# Side chains at the interface of a minibinder and a bacterial JAB domain

The target was a bacterial JAB domain-containing protein, or possibly just one domain of it.

Target sequence: MRVALRVPFDIQLQVIEHCRAQLPNQACGLLLFDEQGVARAVECTPNAGAWPYGFQIPPESMYQAFTAARAKGLRVQSVYHCHAVSVAVPTGRDLDRPVPPGYLYLIVSLLDPNAPELRGFLLEGSRAREVNLETGEPLQVTA

Starting minibinder, 73 residues: MTKEELREEFMRVKALYDTDPERAKREGRELLKEYKGDPTLADLMRKAIDDGDEHDARFFFQYNAGVIIQDLA

The predicted pose of the binder on its target:
């Protein structure tokens, strides 16, 4: 984890808009990052997972996203999915299929569609550590 | 190989990728021959590990090994 992964606001909006547009279905997809660790593109994918808790990026869509990233000089370094009816916190099911170390795990909550919430996490073993999406720095635990 | 044995092997190889990627890829190729639940997924996972791009191969294999592990549960 040498470079902090940052998600600029325009990319955050693209993710949220994709999630909102897919309701009542729970959207998912991938983010593409430049060599400086800055997200530059969103690869929206179908969600083949079992509602209400599952998400599964179809393997062909994922493979195409890697191919597209390489053609643009970018790399896939983040997955996102939507919680249509819950808060933006990883569930046990989210943690049962952890992304590899160094990937940013994004969750959008549309529990209130007029006030969407987007949060990002780094997975460390069985723990999720929240990060500030503008800086990429871990958030301090305040409790 | 039983369904449970195959599931346990995918769990082991998925974790092995974190410490010994070349061994994980070799053993993963053999396990993918045993997995009959989704031939398209198995083919794509094999292509990803044969591709040579270590970053993409690791993510693709580990994420989708998780899908297989759940399918075999």
């Amino acid at each position: 984890m040498r470079v902090a992964l940052r998600v600029p606001f325009d990319i955050q909006l693209q993710v949220i808009e994709h999630c909102r547009a897919q309701l009542p279905n729970q959207a998912c997809g991938l983010l593409l990052f430049d060599e400086q660790g800055v997200a530059r593109a969103v690869e929206c994918t179908p969600n083949a997972g079992a509602w209400p808790y599952g998400f599964q990026i179809p393997p062909e869509s994922m493979y195409q996203a890697f191919t597209a990233a390489r053609a643009k000089g970018l790399r896939v370094q983040s997955v996102y999915h939507c919680h249509a009816v819950s808060v933006a916190v990883p569930t046990g099911r989210d943690l049962d299929r952890p992304v590899p170390p160094g990937y940013l795990y994004l969750i959008v909550s549309l529990l209130d569609p007029n006030a969407p919430e987007l949060r990002g996490f780094l997975l460390e073993g069985s723990r999720a550590r929240e990060v500030n999406l503008e800086t990429g720095e871990p958030l301090q635990v305040t409790a | 190989m039983t369904k449970e044995e195959l599931r346990e092997e995918f769990m082991r190889v998925k974790a092995l990728y974190d410490t010994d990627p070349e061994r994980a890829k070799r053993e993963g190729r053999e396990l993918l021959k045993e997995y009959k639940g989704d031939p398209t997924l198995a083919d794509l996972m094999r292509k990803a590990i044969d591709d040579g791009d270590e970053h993409d191969a690791r993510f693709f294999f580990q994420y989708n090994a998780g899908v297989i592990i759940q399918d075999l549960a």

The site centred on a target helix carrying Pro59, Glu60, Met62, Tyr63, Phe66 and Arg70. Around it lay a strand from Arg75 to Val79, a loop with Gln56 and Ile57, and a proline-rich loop leading to Tyr103. The binder met this surface with its third and fourth helices.

All structures and outcomes here came from computation, and none was measured. Each mutant was built on and compared with the parent, meaning the best design so far. Changes always refer to the binder.

## Helix 4 and the target's central helix

The first mutant, Gln70→Met, was predicted to be neutral. The glutamine had only grazed target Asp96, whereas methionine lay against target Tyr53. Methionine often pairs well with aromatic rings, but this peripheral contact apparently added little, and the parent stayed.

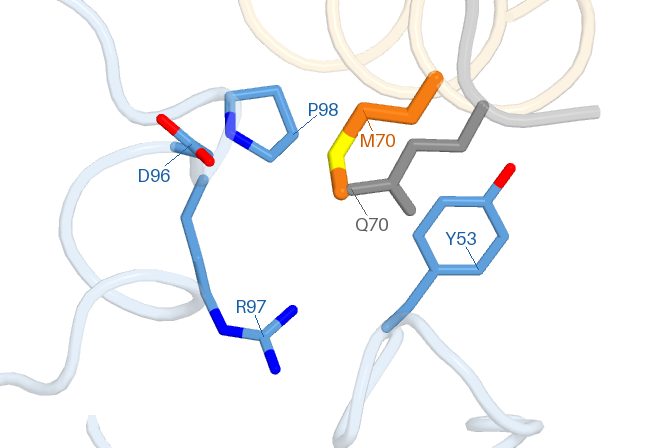
Gln70→Met near target Tyr53 and Asp96, with the old side chain in gray, the new one in orange and target residues in blue. Dashes in these pictures mark polar contacts in a single prediction; only those that persist from model to model count as bonds in the text.

Leu44→Ser/His55→Arg/Phe60→Tyr/Gln70→His was strongly disfavored by the calculation, which found no reliable way to place the binder. In the parent, Leu44 and Phe60 had both covered target Pro59 and Tyr63, and His55 had hydrogen-bonded to target Arg75. Extra hydroxyls on a greasy patch and an arginine facing another arginine were both plausible liabilities.

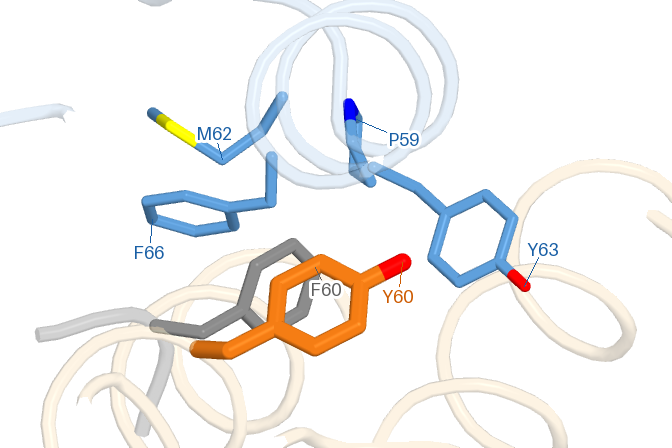
Phe60→Tyr with target Pro59, Met62, Tyr63 and Phe66.

For Phe60→Leu/Gln70→His, the predicted effect was positive, and this mutant became the parent. Leucine kept the phenylalanine's contacts with target Met62 and Phe66 but gave up Pro59 and Tyr63, while His70 found no lasting partner. Elsewhere, binder Asp56 settled against target Arg70 and binder Val67 against target Pro59, though binder His55 lost a hydrogen bond to the target backbone. A smaller hydrophobe may have let the helix seat better, but neither change was tested alone.

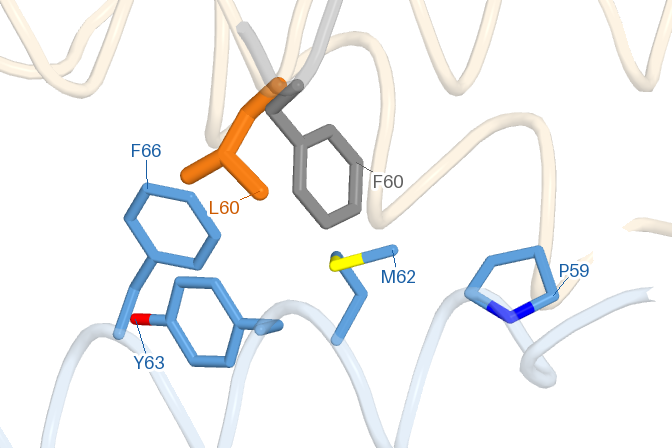
Phe60→Leu beside target Pro59, Met62, Tyr63 and Phe66.

Leu41→Glu/Asn64→Gly was expected to hurt badly. Leu41 had rested on target Pro59, which Asn64 also brushed, and the mutant yielded no trustworthy complex. Glutamate is a poor partner for a nonpolar proline ring, and glycine tends to destabilize helices, so either could have been responsible.

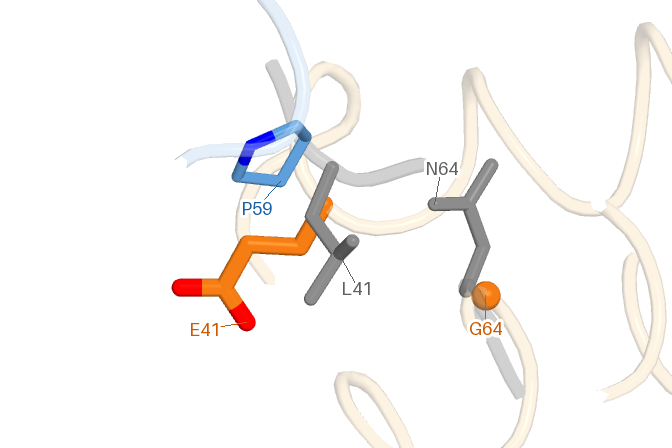
Leu41→Glu and Asn64→Gly around target Pro59.

The calculation heavily disfavored Thr40→Ser/Leu44→Tyr/Asp56→Tyr/Tyr63→Glu, leaving its position on the target uncertain. Thr40 had made only a glancing contact, but Leu44 had covered part of the central helix, Asp56 had formed a salt bridge with target Arg70, and binder Tyr63 had hydrogen-bonded to the backbone of target Ile57. With so much disturbed, no single cause stood out.

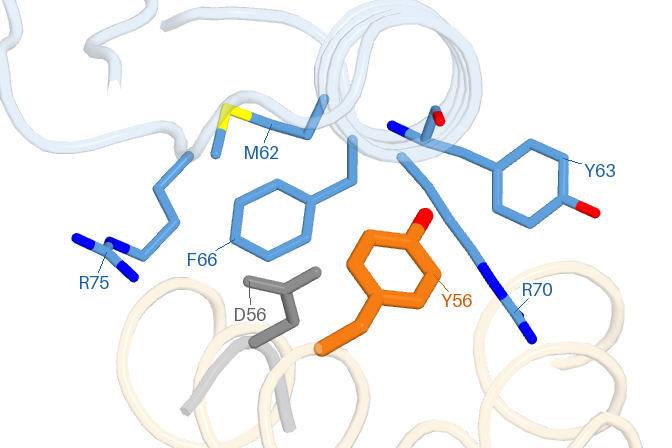
Asp56→Tyr with target Phe66, Arg70, Arg75 and their neighbours.

## The pocket between helix, strand and loop

Phe59→Trp was predicted to improve binding and was carried forward. Phenylalanine had sat among target Met62, Phe66, Val79, Val99, Pro100 and Tyr103. Tryptophan kept all of these, reached further to target Leu30, Val76, Gln77 and Ser78, and hydrogen-bonded to the backbone of target Pro98. The larger ring seemed to fill spare room, and its NH offered a donor that phenylalanine lacks. Binder His55 lost touch with target Tyr103, but the benefit could be credited to this lone change.

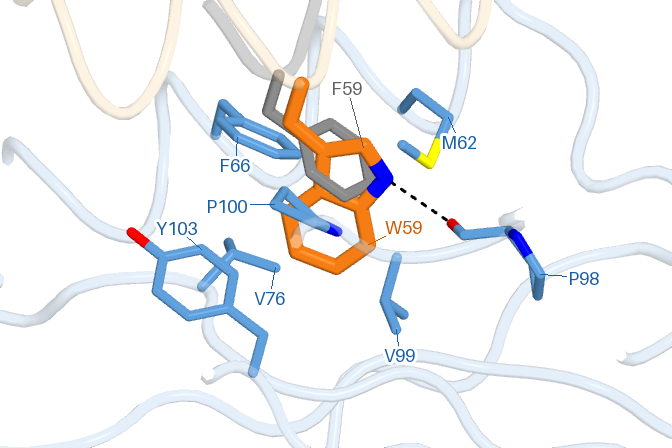
Phe59→Trp among target Met62, Phe66, Val76, Pro98, Val99, Pro100 and Tyr103.

## The rim of the site

Asp51→Glu/Asp53→Val/Asp56→Asn/Tyr63→His had a strongly negative predicted effect, and no dependable binding mode emerged. The parent's aspartates had formed salt bridges with target Arg70 and Arg75, which valine and asparagine cannot do. Histidine was also probably too short to reproduce binder Tyr63's hydrogen bond to the target backbone.

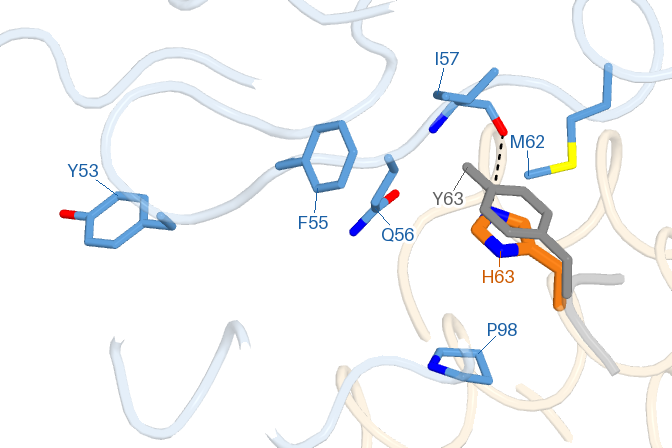
Tyr63→His near target Tyr53, Ile57 and Met62.

On its own, Gly66→Asp was predicted to be highly deleterious. Glycine had lain just within reach of target Pro52 and Tyr53. Aspartate instead pressed on target Pro98, while binder Asp18 lost a salt bridge to target Arg97 and binder Trp59 lost contact with target Gln77. This close approach probably had little room for a charged side chain.

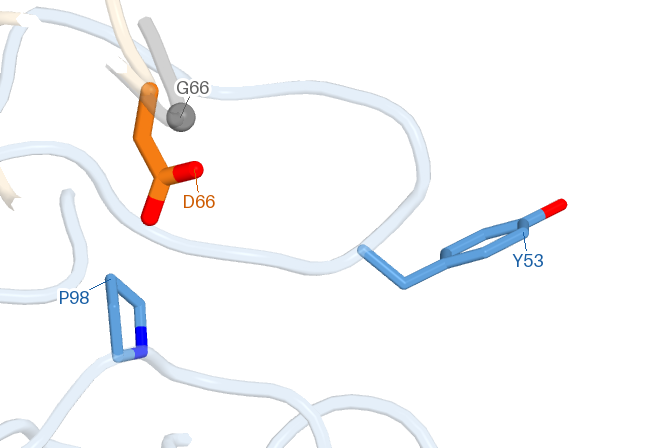
Gly66→Asp with target Tyr53 and Pro98.

Arg58→Glu/Asn64→Gln was expected to hurt substantially. Arg58 had leaned on target Pro101, close to the like charge of target Arg97. Glutamate removed that repulsion and shifted to target Pro100, and Gln64 gained a hydrogen bond to the backbone of target Pro59. Binder Leu60 traded target Met62 for target Tyr63. Much of this looked reasonable on paper, and the contacts did not explain the size of the setback.

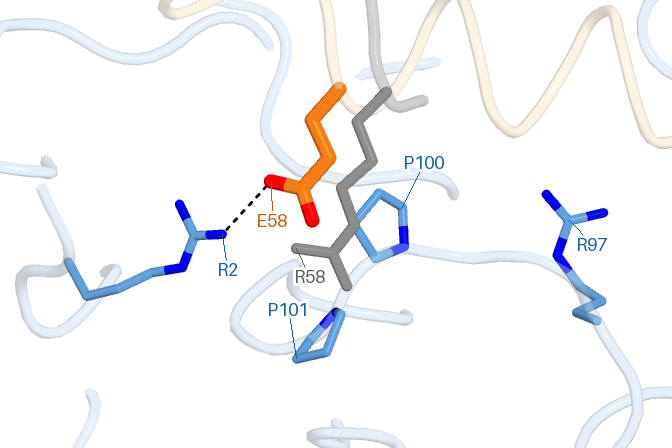
Arg58→Glu near target Arg97, Pro100 and Pro101.

Ile69→Val/His70→Gln was also predicted to impair binding severely. Position 69 had no persistent target contact with either side chain. His70, which by now rested on target Trp51, gave way to a glutamine that hydrogen-bonded to target Gln56. Binder Asp18 and Gln62 lost their links to target Arg97 and Tyr53, respectively. Valine's weaker preference for helices may have mattered, but the cause remained unclear.

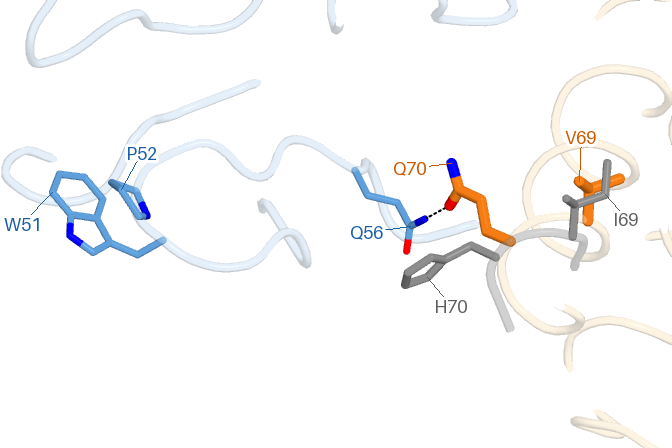
Ile69→Val and His70→Gln with target Trp51, Pro52 and Gln56.

With Thr2→Lys/Asp50→Glu/Tyr63→Phe/Val67→Leu, the predicted effect was sharply negative and the binder could not be placed with confidence. Thr2 and Asp50 had not been steady parts of the interface. Suspicion therefore fell on the hydroxyl lost from binder Tyr63, or on added bulk where Val67 had met target Gln56 and Pro59.

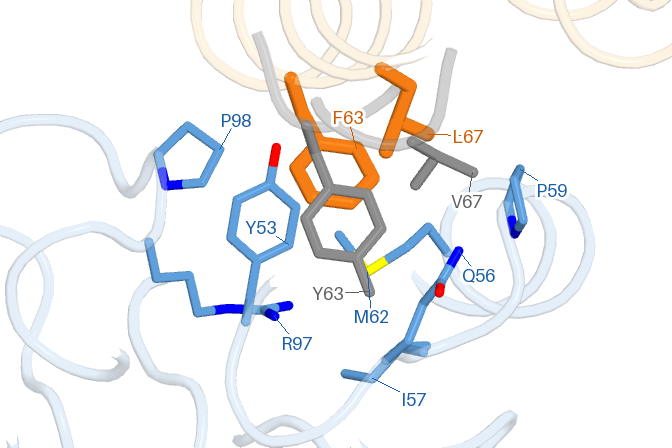
Tyr63→Phe and Val67→Leu near target Tyr53, Gln56, Ile57, Pro59 and Met62.

## The target's arginines and the hydrophobic centre

Leu44→Ile/Asp56→Arg/Leu60→Ile/Gln62→His was strongly disfavored. Ile44 kept the leucine's partners, Ile60 swapped target Phe66 for target Tyr63, and His62 lay on target Pro100 without the glutamine's hydrogen bonds. Arg56 hydrogen-bonded to target Tyr63 and Thr67, but it put a positive charge beside target Arg70, where aspartate had bridged to both Arg70 and Arg75. The salt bridges of binder Asp51 and Asp53 were disrupted or rearranged too. Charge reversal was a likely contributor, though it was not isolated.

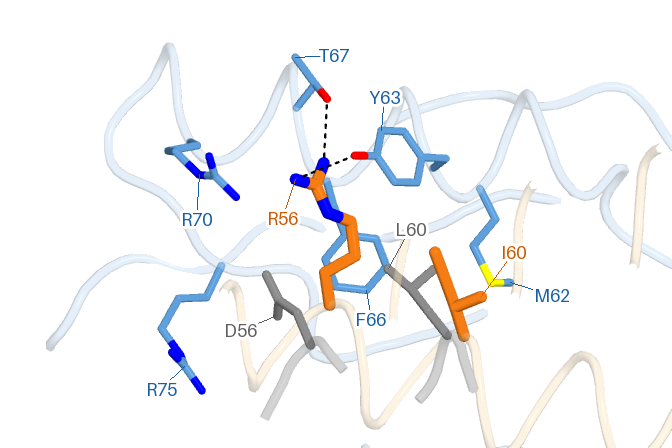
Asp56→Arg and Leu60→Ile facing target Met62, Tyr63, Phe66, Thr67, Arg70 and Arg75.

The calculation predicted that Met45→Leu/Asp51→Glu/Trp59→Phe/Val67→Leu would greatly impair binding. Position 45 stayed off the interface, Glu51 preserved the salt bridge to target Arg70, and Leu67 added a contact with target Pro52. Phe59, however, gave up target Leu30, much of the strand and the hydrogen bond to target Pro98. Undoing the tryptophan's earlier gain probably accounted for part of the loss.

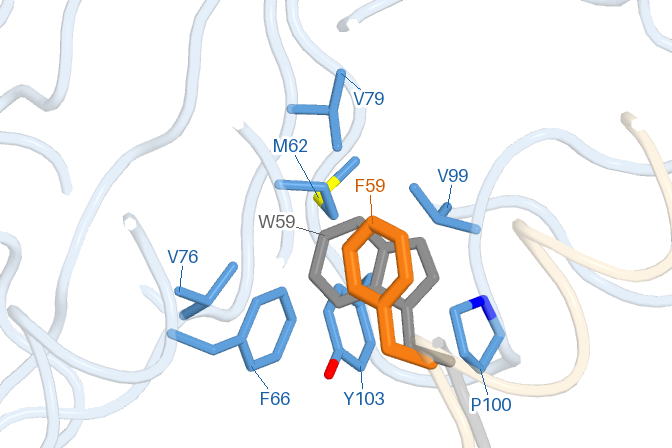
Trp59→Phe among target Met62, Phe66, Val76, Val79, Val99, Pro100 and Tyr103.

## The surface around target Pro59

Leu44→Val was expected to hurt a great deal. Leucine had spanned target Pro59, Glu60 and Tyr63, and the shorter valine no longer reached the tyrosine. Binder Leu60 picked up that contact, but binder Trp59 lost target Val79. A small trim on helix 3 thus seemed to unsettle helix 4 as well.

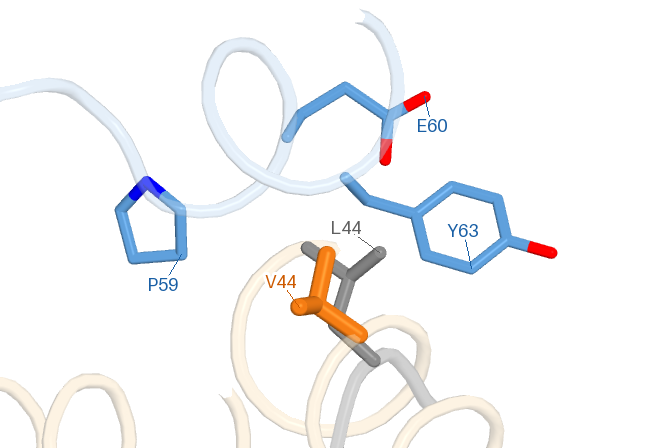
Leu44→Val against target Pro59, Glu60 and Tyr63.

Tyr63→Phe, made alone this time, was predicted to be very deleterious. The binder's tyrosine had packed against target Tyr53, Ile57 and Met62 and hydrogen-bonded to the Ile57 backbone. Phenylalanine lay on target Pro59 and Met62 without that bond, and binder Trp59 lost target Leu30. The hydroxyl appeared to hold the ring in place, consistent with the poor predictions for mutants carrying glutamate or histidine here.

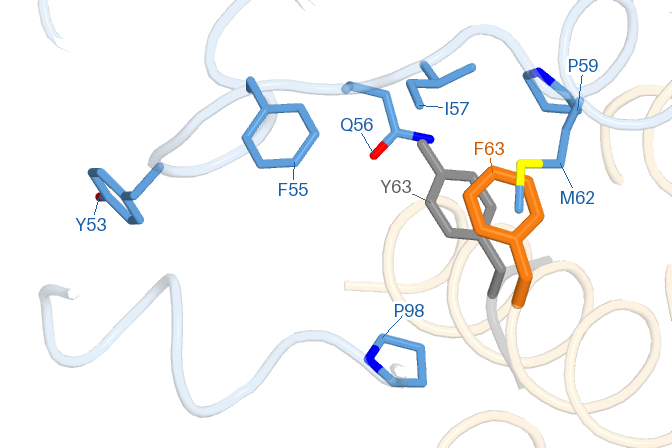
Tyr63→Phe with target Tyr53, Ile57, Pro59 and Met62.

The predicted effect of Leu44→Ser was negative, though milder than that of valine. Serine retained only target Pro59, losing Glu60 and Tyr63. Binder Leu60 again took up target Tyr63, and binder Asp53 gained a salt bridge to target Arg70. Reduced coverage could explain the decline, but the contacts did not clearly show why serine cost less than valine.

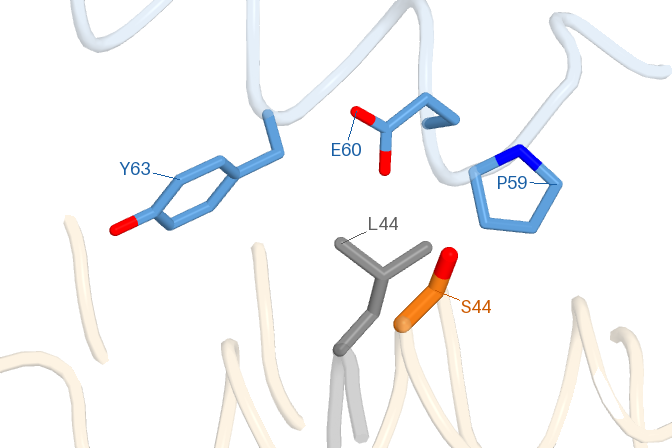
Leu44→Ser beside target Pro59, Glu60 and Tyr63.

Leu44→Lys was heavily disfavored by the calculation and produced no credible docked arrangement. Lysine might in principle have paired with target Glu60, but the leucine had also covered target Pro59 and Tyr63. A flexible, charged side chain was presumably a poor replacement on that largely nonpolar surface.

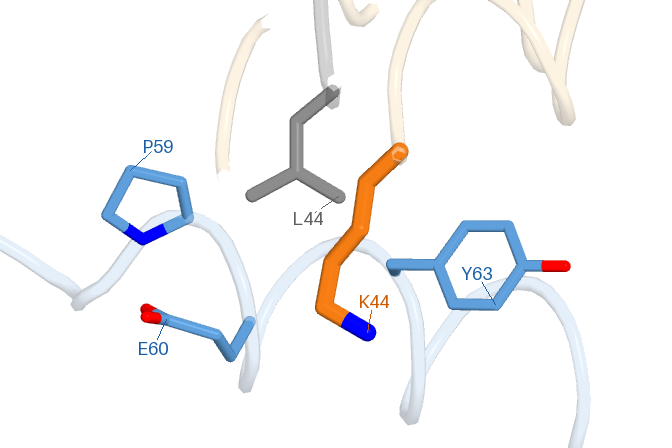
Leu44→Lys with target Pro59, Glu60 and Tyr63.

Leu60→Ile/Val67→Ala was predicted to impair binding markedly. Isoleucine touched target Met62 and Phe66, as leucine had, but alanine lost the valine's contact with target Pro59 and scarcely reached target Gln56. Binder Asp51 and Asp56 both lost interactions with target Arg70. The gap at position 67 or isoleucine's different branching could each have shifted the helix.

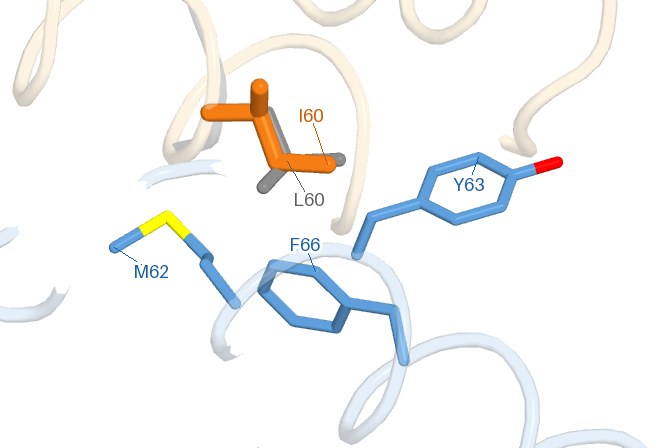
Leu60→Ile near target Met62, Tyr63 and Phe66.

Gly52→Lys/His55→Gln/Asn64→Phe/His70→Gln was predicted to be beneficial and replaced the parent. Lys52, like the glycine, made no lasting target contact. Gln55 kept the histidine's packing on target Arg75 and added a hydrogen bond to it. Phe64 covered target Pro59 and Met62, where asparagine had barely reached the proline, and Gln70 exchanged target Trp51 for a hydrogen bond to target Gln56. Binder Leu60 moved from target Met62 to target Tyr63.

The added hydrophobic cover and hydrogen bonds were plausible sources of the gain, but none was isolated. His70→Gln and the loss of binder Asp18's salt bridge had both appeared in a strongly disfavored mutant, yet were tolerated here.

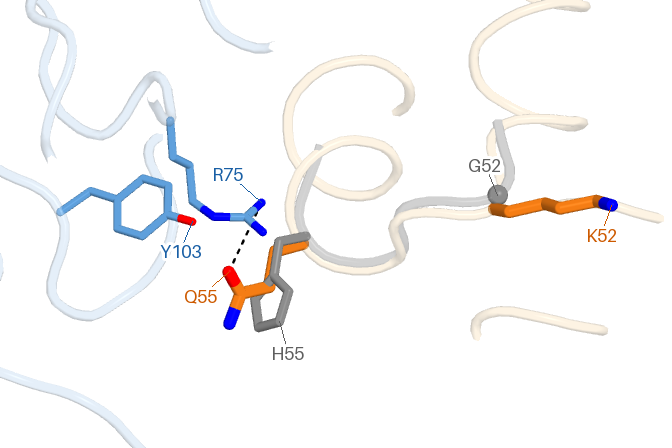
His55→Gln and Gly52→Lys with target Arg75 and Tyr103.

## What this target wants from a binder

That last mutant was the best overall, with a confidently modelled interface and far better predicted binding than the start. It carried Gly52→Lys/His55→Gln/Phe59→Trp/Phe60→Leu/Asn64→Phe, while position 70 had returned to its original glutamine.

Final sequence: MTKEELREEFMRVKALYDTDPERAKREGRELLKEYKGDPTLADLMRKAIDDKDEQDARWLFQYFAGVIIQDLA

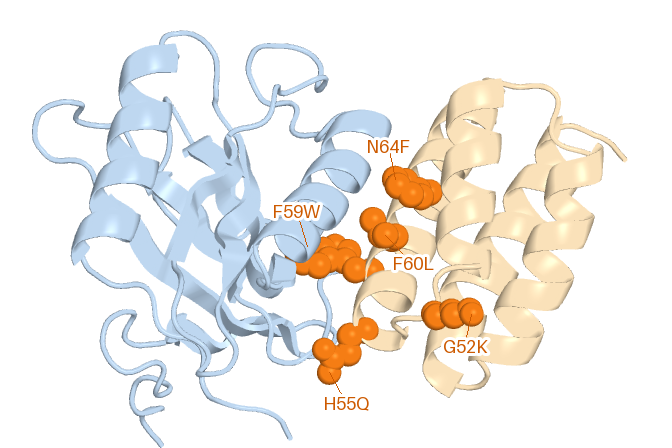
The final complex, with the target in pale blue, the binder in pale orange and side chains that differ from the start as orange spheres.

The predictions most clearly favored three binder residues, each supported by single changes. Trp59 filled the pocket and bonded to the backbone of target Pro98. Tyr63 reached the backbone of target Ile57 with its hydroxyl. Leu44 spanned target Pro59, Glu60 and Tyr63.

Evidence for the other positions came from combined changes and was less certain. It favored hydrophobic cover over the central helix from binder Leu41, Leu60, Phe64 and Val67. It also favored acidic residues at binder positions 51, 53 and 56 facing target Arg70 and Arg75, with a neutral hydrogen-bonding side chain at 55.

The calculations argued against a smaller ring at binder position 59, removing the hydroxyl at 63, shortening or charging the side chain at 44, and replacing Gly66 with aspartate. More tentatively, they disfavored positive charge at binder positions 55 and 56, directly opposite the target's arginines.